A minibinder for a Planctomycetota glutaredoxin family protein

Target sequence: MKIRIYSRQGCHLCEHAIDLVQSFRDDSEVVDVDSDPELIAQYGHRVPVIEIDGQSVLEGRIDESNVRRVLAEH

Starting binder, 80 residues: SEELRRVAERFEELAERFEEVIARFPEDDELVQKLREAYESLEYYFEKILEDPDPELIEKFFKVADYMERLMEKLERRLQ

Predicted starting complex, target first:
């Protein structure tokens, strides 16, 4: 199970989502969307976005119950 | 300001071209889906710039605009 968190600097929702996911899986990858115009275009208006095994599963305002659910489903 | 005028002109150009391009392809086409997401991103940055013309937002807007144009060029090439 490979977990990615699309994020940007100064994003409070992103910091919360990162803290939540990493409390369950410390091997999750944080991706800075501002590093690449394609990432800005595909994710920048949606951050934070949680991707599991290449599939977008959660975005925006993310809470613990939703993180537990998506991790259990994969 | 001149920069806001350039942003608005670029947005109007891309929005018009976007509508023409998507009308010619199925909605489930992978490049069409990427193009639709890029257009939502372009709208997001345009709205934010109108609220606060932050140079970093303007830079991101033009980066998205250039990416979106490249996607449209790829789709238009399929029609030739």
């Amino acid at each position: 199970m490979k977990i990615r968190i699309y994020s940007r600097q100064g994003c409070h929702l992103c910091e919360h989502a990162i803290d939540l996911v990493q409390s369950f899986r410390d091997d999750s990858e944080v991706v800075d969307v501002d590093s690449d115009p394609e990432l800005i275009a595909q994710y920048g208006h949606r951050v934070p976005v949680i991707e599991i095994d290449g599939q977008s599963v959660l975005e925006g305002r993310i809470d613990e119950s939703n993180v537990r659910r998506v991790l259990a489903e994969h | 300001s001149e920069e806001l005028r350039r942003v608005a002109e670029r947005f109007e150009e891309l929005a018009e071209r976007f509508e023409e391009v998507i009308a010619r392809f199925p909605e489930d086409d992978e490049l069409v889906q990427k193009l639709r997401e890029a257009y939502e991103s372009l709208e997001y940055y345009f709205e934010k710039i109108l609220e606060d013309p932050d140079p970093e937002l303007i830079e991101k807007f033009f980066k998205v605009a250039d990416y979106m144009e490249r996607l449209m060029e790829k789709l238009e090439r399929r029609l030739q």

The site on this glutaredoxin family protein is a largely helical stretch from Asp34 to Arg46, with Arg8 and Gln9 in a neighbouring loop. Target Pro37, Ile40 and Ala41 offer nonpolar surface, while Arg8, Asp34, Glu38, Gln42 and His45 offer charged or polar groups. The binder faces them with its second and third helices. Every structure and binding effect here comes from computation, and none is measured. Each candidate is made from the working design, meaning the best one so far, and is compared with it.

Candidate 1. The binder carrying E37A is predicted to fall far short of the working design. Binder Glu37, in helix 2, rests against target Gln42 and His45 and hydrogen-bonds to the histidine. Alanine only grazes this area, so the loss probably reflects both its shorter reach and its missing polar group.

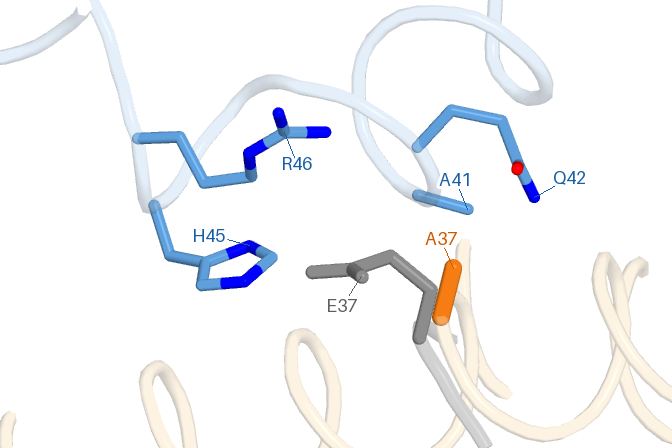
E37A near target Ala41, Gln42, His45 and Arg46, with the old side chain gray, the new one orange and the target's residues blue. Throughout, dashed lines are the polar contacts of just the one model drawn; the description keeps to bonds found in a majority of the models.

Candidate 2. Against the working design, E40N, Y45F and Y67F together are predicted to bind far worse. Binder Phe45 stays against target Ile40 but lacks the tyrosine's hydrogen bond to Arg8, while binder Phe67 keeps its contacts with target Glu38 and Ala41. Binder Asn40 settles onto target His45, and binder Glu37 loses its packing there. No single substitution can be blamed.

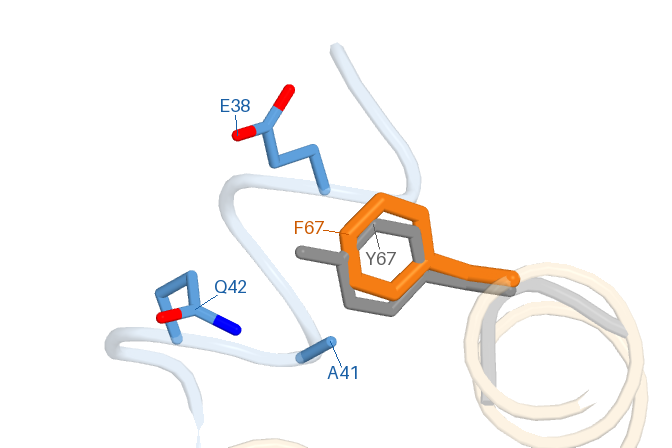
Y67F with target Glu38, Ala41 and Gln42.

Candidate 3. I read K60M as a large predicted loss for binding. Binder Lys60, in helix 3, forms a salt bridge with target Asp34 and lies against Ile40, although it is close to the like charge of Arg8. Methionine offers similar length without charge, and the complex can no longer be modelled reliably. The salt bridge may be worth more than the repulsion costs.

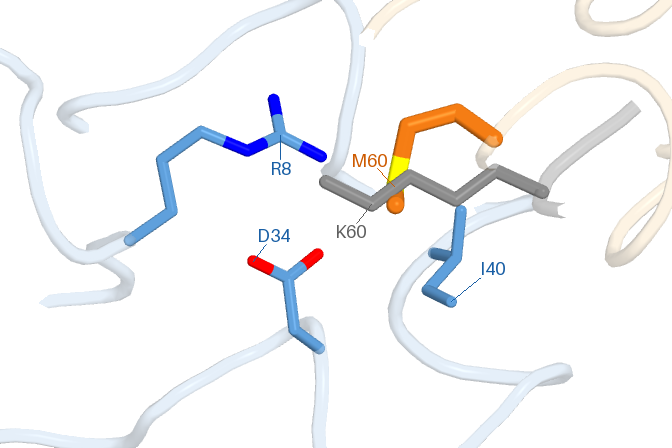
K60M with target Arg8, Asp34 and Ile40.

Candidate 4. For V64K, the predicted standing is far below the working design. Binder Val64, in helix 3, sits on target Ile40 and Ala41. With lysine, no dependable binding arrangement emerges, plausibly because a long, charged side chain suits this nonpolar patch poorly.

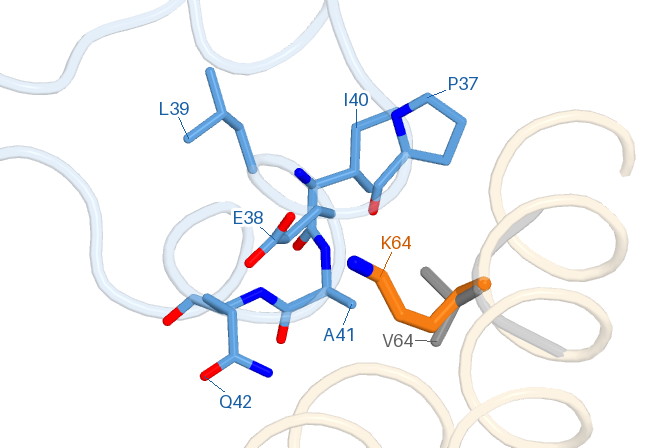
V64K, laid onto the earlier design's pose, with target residues Pro37 through Gln42.

Candidate 5. With E37H, K60N and Y67N, the binder is expected to underperform the working design by a wide margin. These replace the binder's hydrogen-bond partner for target His45, its salt-bridge partner for Asp34 and the ring over Glu38 and Ala41. The binder's placement becomes uncertain, and the effects cannot be separated.

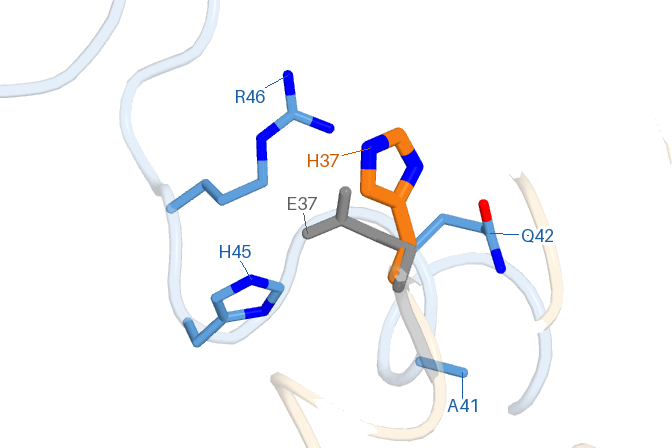
E37H with target Ala41, Gln42, His45 and Arg46.

Candidate 6. Compared with the working design, K34W, A38D and Y45L give much weaker predicted binding. Tryptophan cannot reproduce binder Lys34's salt bridge to target Glu38, and leucine cannot hydrogen-bond to target Arg8. Aspartate adds charge where binder Ala38 skims target Ala41 and Gln42. Any of these could matter, but the modelled complex is too uncertain to tell.

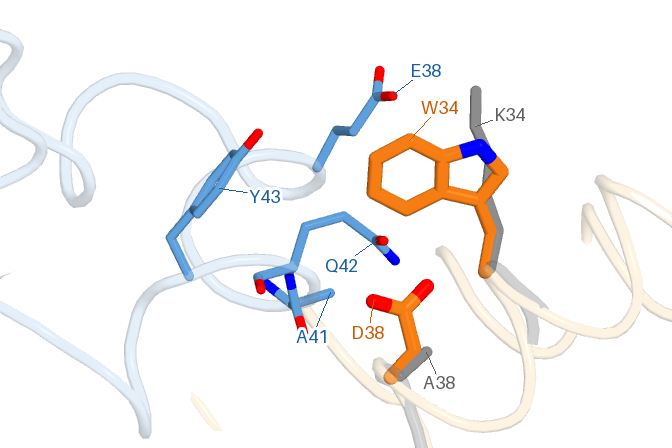
K34W and A38D, laid onto the earlier design's pose, with target Glu38, Ala41, Gln42 and Tyr43.

Candidate 7. As I see it, A38E, K63R and Y67E amount to a large computed loss. Beforehand, binder Ala38 lies near target Ala41, Lys63 rests on target Pro37, and Tyr67 covers target Glu38 and Ala41. No reliable complex results. Adding acids near target Glu38 and Ala41 could be unfavorable, though neither is tested alone.

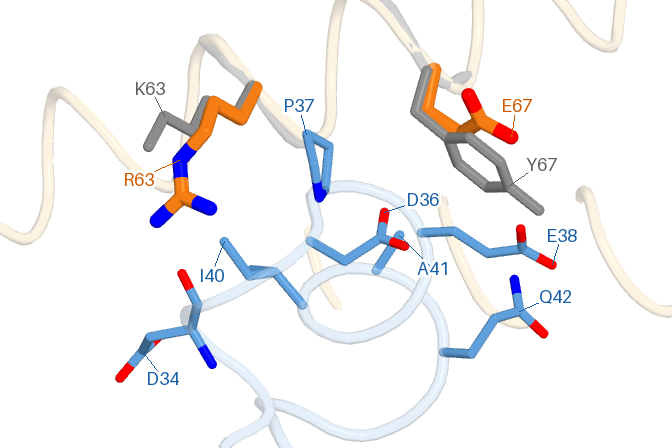
Y67E and K63R, laid onto the earlier design's pose, with target Asp34, Pro37, Glu38, Ile40 and Ala41.

Candidate 8. The substitution K60A ranks below the working design in predicted binding. Alanine loses the salt bridge and only brushes target Asp34 and Ile40. The interface shifts: binder Tyr45 hydrogen-bonds to target Asp34, and binder Glu40 and Tyr44 gain packing, but binder Lys34 loses its hold on target Glu38 and Gln42. This again suggests that positive charge helps at binder position 60, though the contacts do not explain why alanine costs less than methionine.

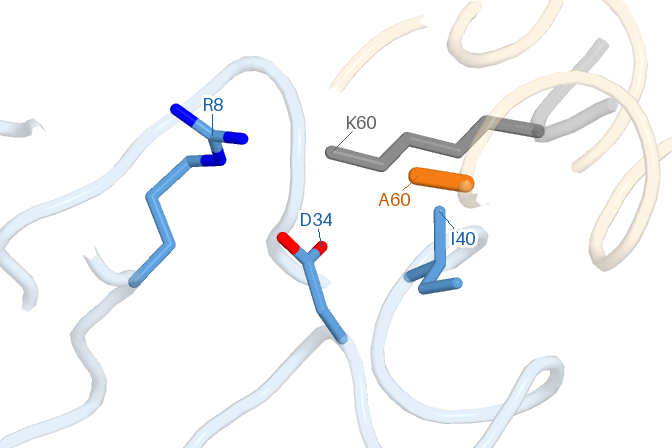
K60A with target Arg8, Asp34 and Ile40.

Candidate 9. A binder bearing K34E, E37D and K63I is predicted to trail the working design by far. The substitutions reverse the charge facing target Glu38, shorten the acid reaching target His45 and put a branched side chain by target Pro37. Repulsion from target Glu38 is a plausible contributor, but there is no trustworthy placement to confirm it.

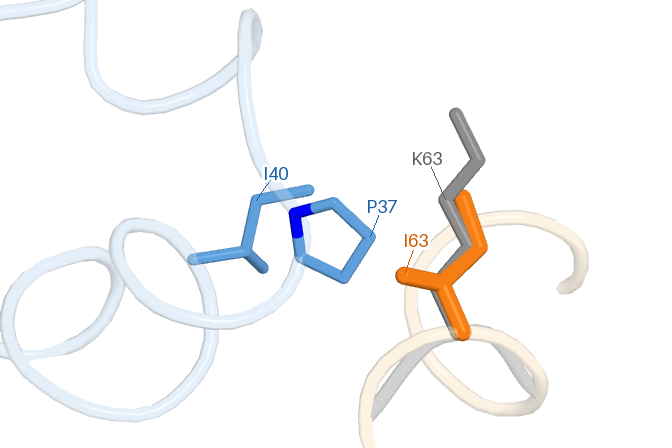
K63I, laid onto the earlier design's pose, with target Pro37 and Ile40.

Candidate 10. Relative to the working design, E37F, E40A and Y67H are expected to bind far worse. Phenylalanine cannot make binder Glu37's hydrogen bond to target His45, and alanine trims a side chain that only grazes that histidine. A smaller, more polar ring replaces the one over target Glu38 and Ala41. The new contacts cannot be modelled with confidence.

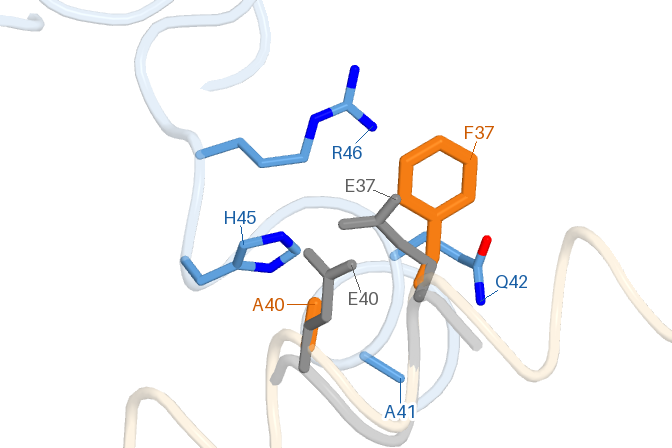
E37F and E40A with target Ala41, Gln42, His45 and Arg46.

Candidate 11. I take K34Y, E37L and Y45H together as a large predicted setback. All three change helix 2 residues that make polar contacts, with target Glu38, His45 and Arg8 respectively. The binder finds no convincing placement, perhaps because these anchors are disturbed at once.

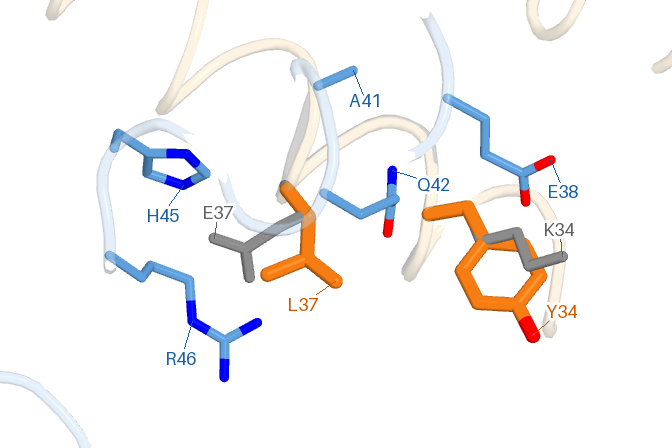
E37L and K34Y, laid onto the earlier design's pose, with target Glu38, Ala41, Gln42, His45 and Arg46.

Candidate 12. For L57D, the predicted standing is above the working design. Neither leucine nor aspartate at this helix 3 position makes lasting contact with the target, so the contacts do not explain the gain. L57D is carried forward into the working design.

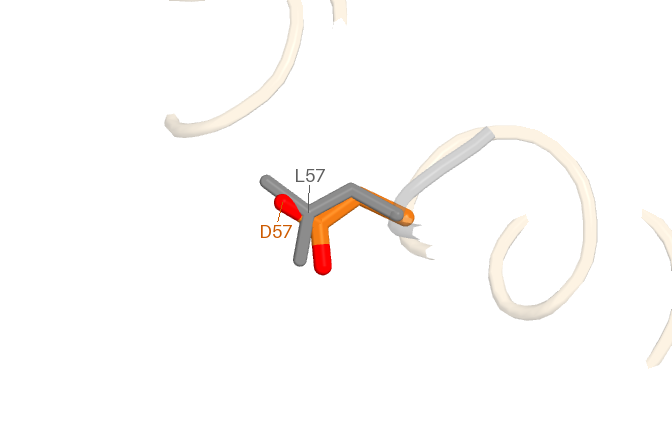
L57D, with no target residue close enough to be drawn.

Candidate 13. The binder carrying Q33I, Y45F and K60R is predicted to outperform the working design. Binder Phe45 gives up the hydrogen bond to target Arg8 and now lies against Arg8, Ile40 and Gly44. Binder Arg60 keeps the salt bridge to target Asp34 and the Ile40 contact, adding packing on Arg8 and a hydrogen bond to the Gln9 backbone. Its broad guanidinium group may make this possible despite the like charge. Binder Lys63 also reaches target Ile40, binder Lys48 comes near the like-charged Arg8, and position 33 stays clear of the target. The gain belongs to the set, and all three substitutions join the working design.

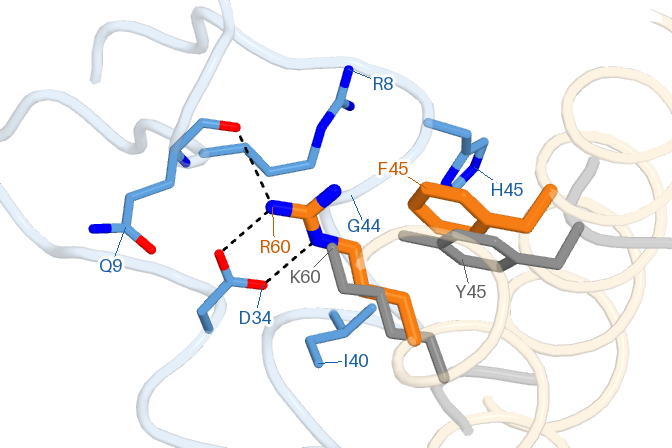
K60R and Y45F with target Arg8, Gln9, Asp34, Ile40, Gly44 and His45.

Candidate 14. Versus this updated working design, E9R, E37Q and E43Q are predicted to bind worse. Binder positions 9, in helix 1, and 43, in helix 2, have no steady target contact before or after. Binder Gln37 matches glutamate in length, yet loses the hydrogen bond to target His45 and the packing around it. That makes E37Q the likeliest cause, although it is not isolated.

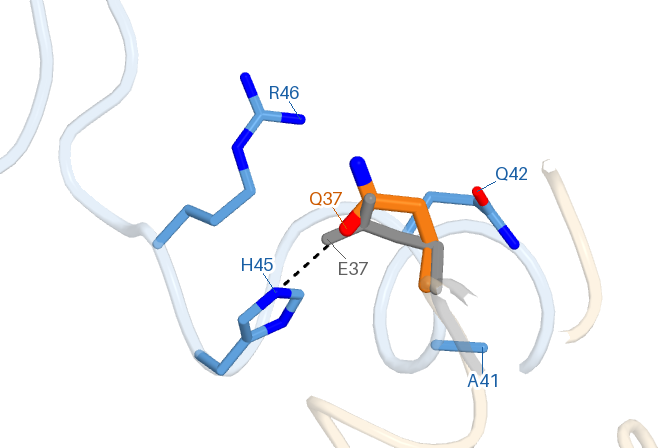
E37Q with target Ala41, Gln42, His45 and Arg46.

Candidate 15. I count E37D as a large loss in computed binding. Aspartate keeps the charge but is a carbon shorter, and only skims target Ala41 and His45. Binder Glu40 takes over the hydrogen bond to the histidine, while binder Lys34 loses its backbone hydrogen bond with target Gln42. Charge alone appears insufficient without glutamate's reach.

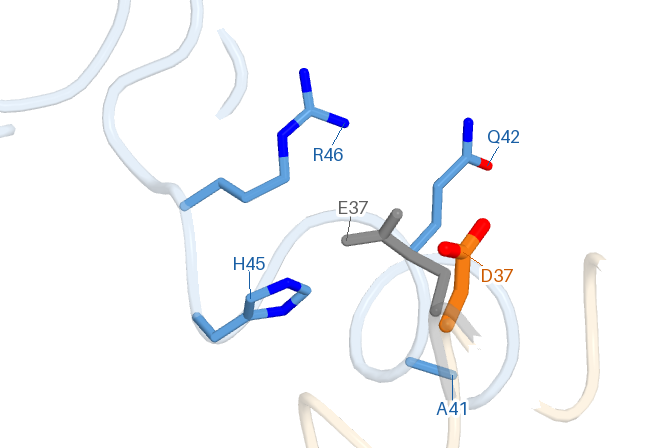
E37D with target Ala41, Gln42, His45 and Arg46.

Candidate 16. The substitution F45L stands far below the working design in predicted binding. Leucine keeps none of the ring's steady contacts with target Arg8, Ile40 and Gly44. Binder Lys34 and Glu37 also lose their hydrogen bonds with target Gln42 and His45, suggesting that the ring helps seat helix 2.

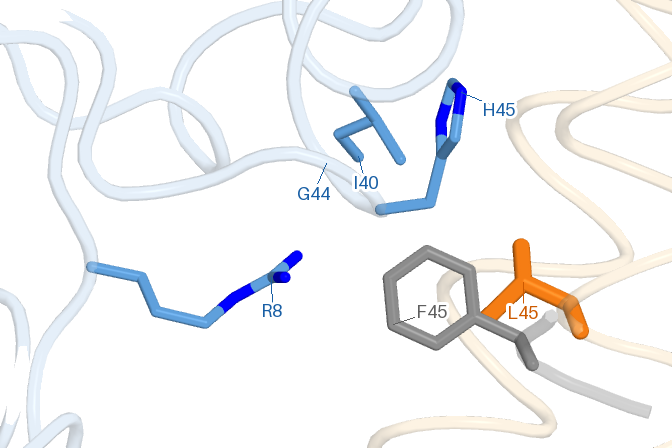
F45L with target Arg8, Ile40, Gly44 and His45.

Candidate 17. With F45Y, the binder is expected to underperform the working design by a wide margin. Tyrosine hydrogen-bonds to target Arg8 and the Gly44 backbone but keeps its packing only on Ile40. Binder Lys34 and Glu37 lose the same hydrogen bonds as with leucine, so satisfying the hydroxyl may shift the helix. This isolates a preference for phenylalanine in the design containing Arg60. Since Y45F also appears in candidate 2, the benefit may depend on its surroundings.

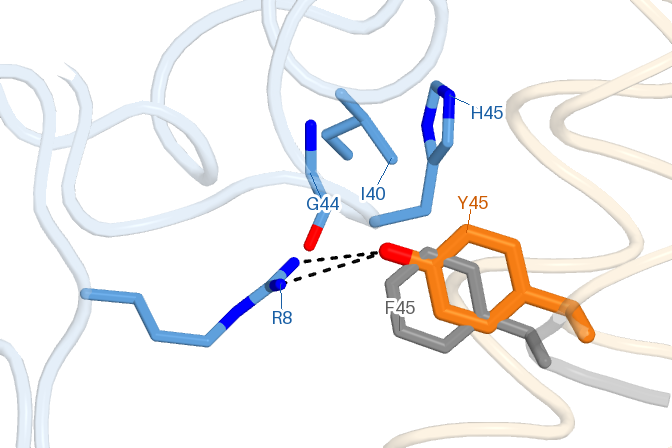
F45Y with target Arg8, Ile40, Gly44 and His45.

Candidate 18. Against the working design, S41N, R60K and Y67F give far weaker predicted binding. Binder Ser41 fits against target Ala41 and His45 and hydrogen-bonds to the Ile40 backbone, a spot that asparagine may crowd. The other substitutions remove the arginine that reaches target Gln9 and the hydroxyl of the ring over target Glu38. The placement is unreliable, and individual costs remain unknown.

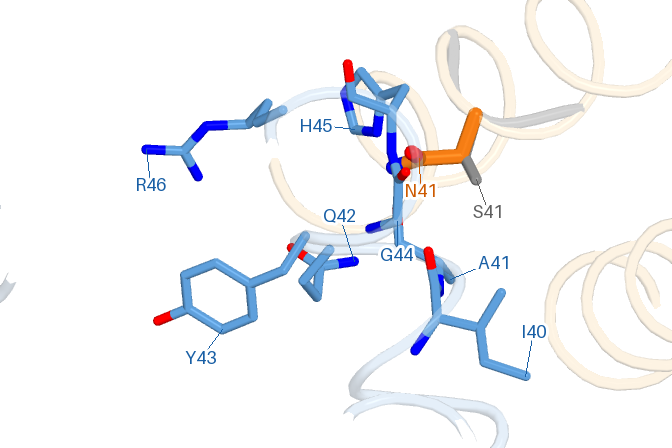
S41N, laid onto the earlier design's pose, with target residues Ile40 through Arg46.

The best design overall is candidate 13, which carries Q33I, Y45F, L57D and K60R. It is predicted to bind far better than the starting binder, with a confidently modelled interface.

Final sequence: SEELRRVAERFEELAERFEEVIARFPEDDELVIKLREAYESLEYFFEKILEDPDPEDIERFFKVADYMERLMEKLERRLQ

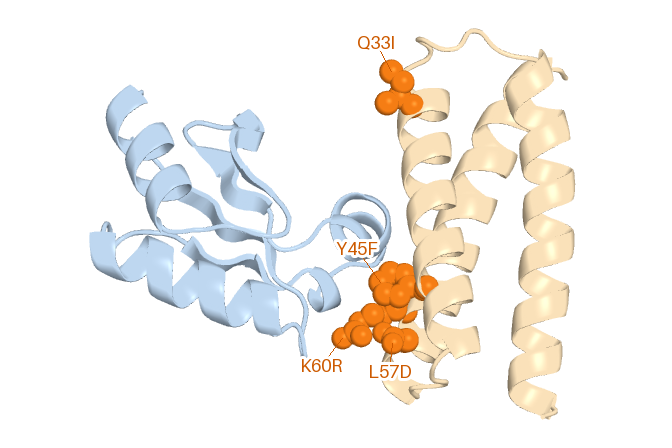
The whole final complex, with the target pale blue, the binder pale orange and the side chains that differ from the start shown as orange spheres.

The predictions favor a binder that covers target Ile40 and Ala41 and holds polar anchors around them. Single substitutions support glutamate at binder position 37 for target His45, a compact nonpolar residue such as valine at 64, and a long, positively charged side chain at 60 for target Asp34. The best design has arginine there, though its advantage over lysine is not isolated. Alongside it, the predictions favor phenylalanine at binder position 45, against target Arg8, Ile40 and Gly44.

Binder Lys34 pairs with target Glu38, Ser41 meets the target Ile40 backbone, Lys63 rests on target Pro37 and Ile40, and Tyr67 covers target Glu38 and Ala41. These are worth retaining, though they change only in combinations. Binder Tyr44, on target His45, is untested, and binder Asp57 helps for reasons the contacts do not reveal.

The predictions argue against shortening or neutralizing binder Glu37, removing the charge at 60, placing lysine at 64, or exchanging Phe45 for leucine or tyrosine in the final design. They also caution against adding a hydrogen bond that comes at the expense of existing anchors.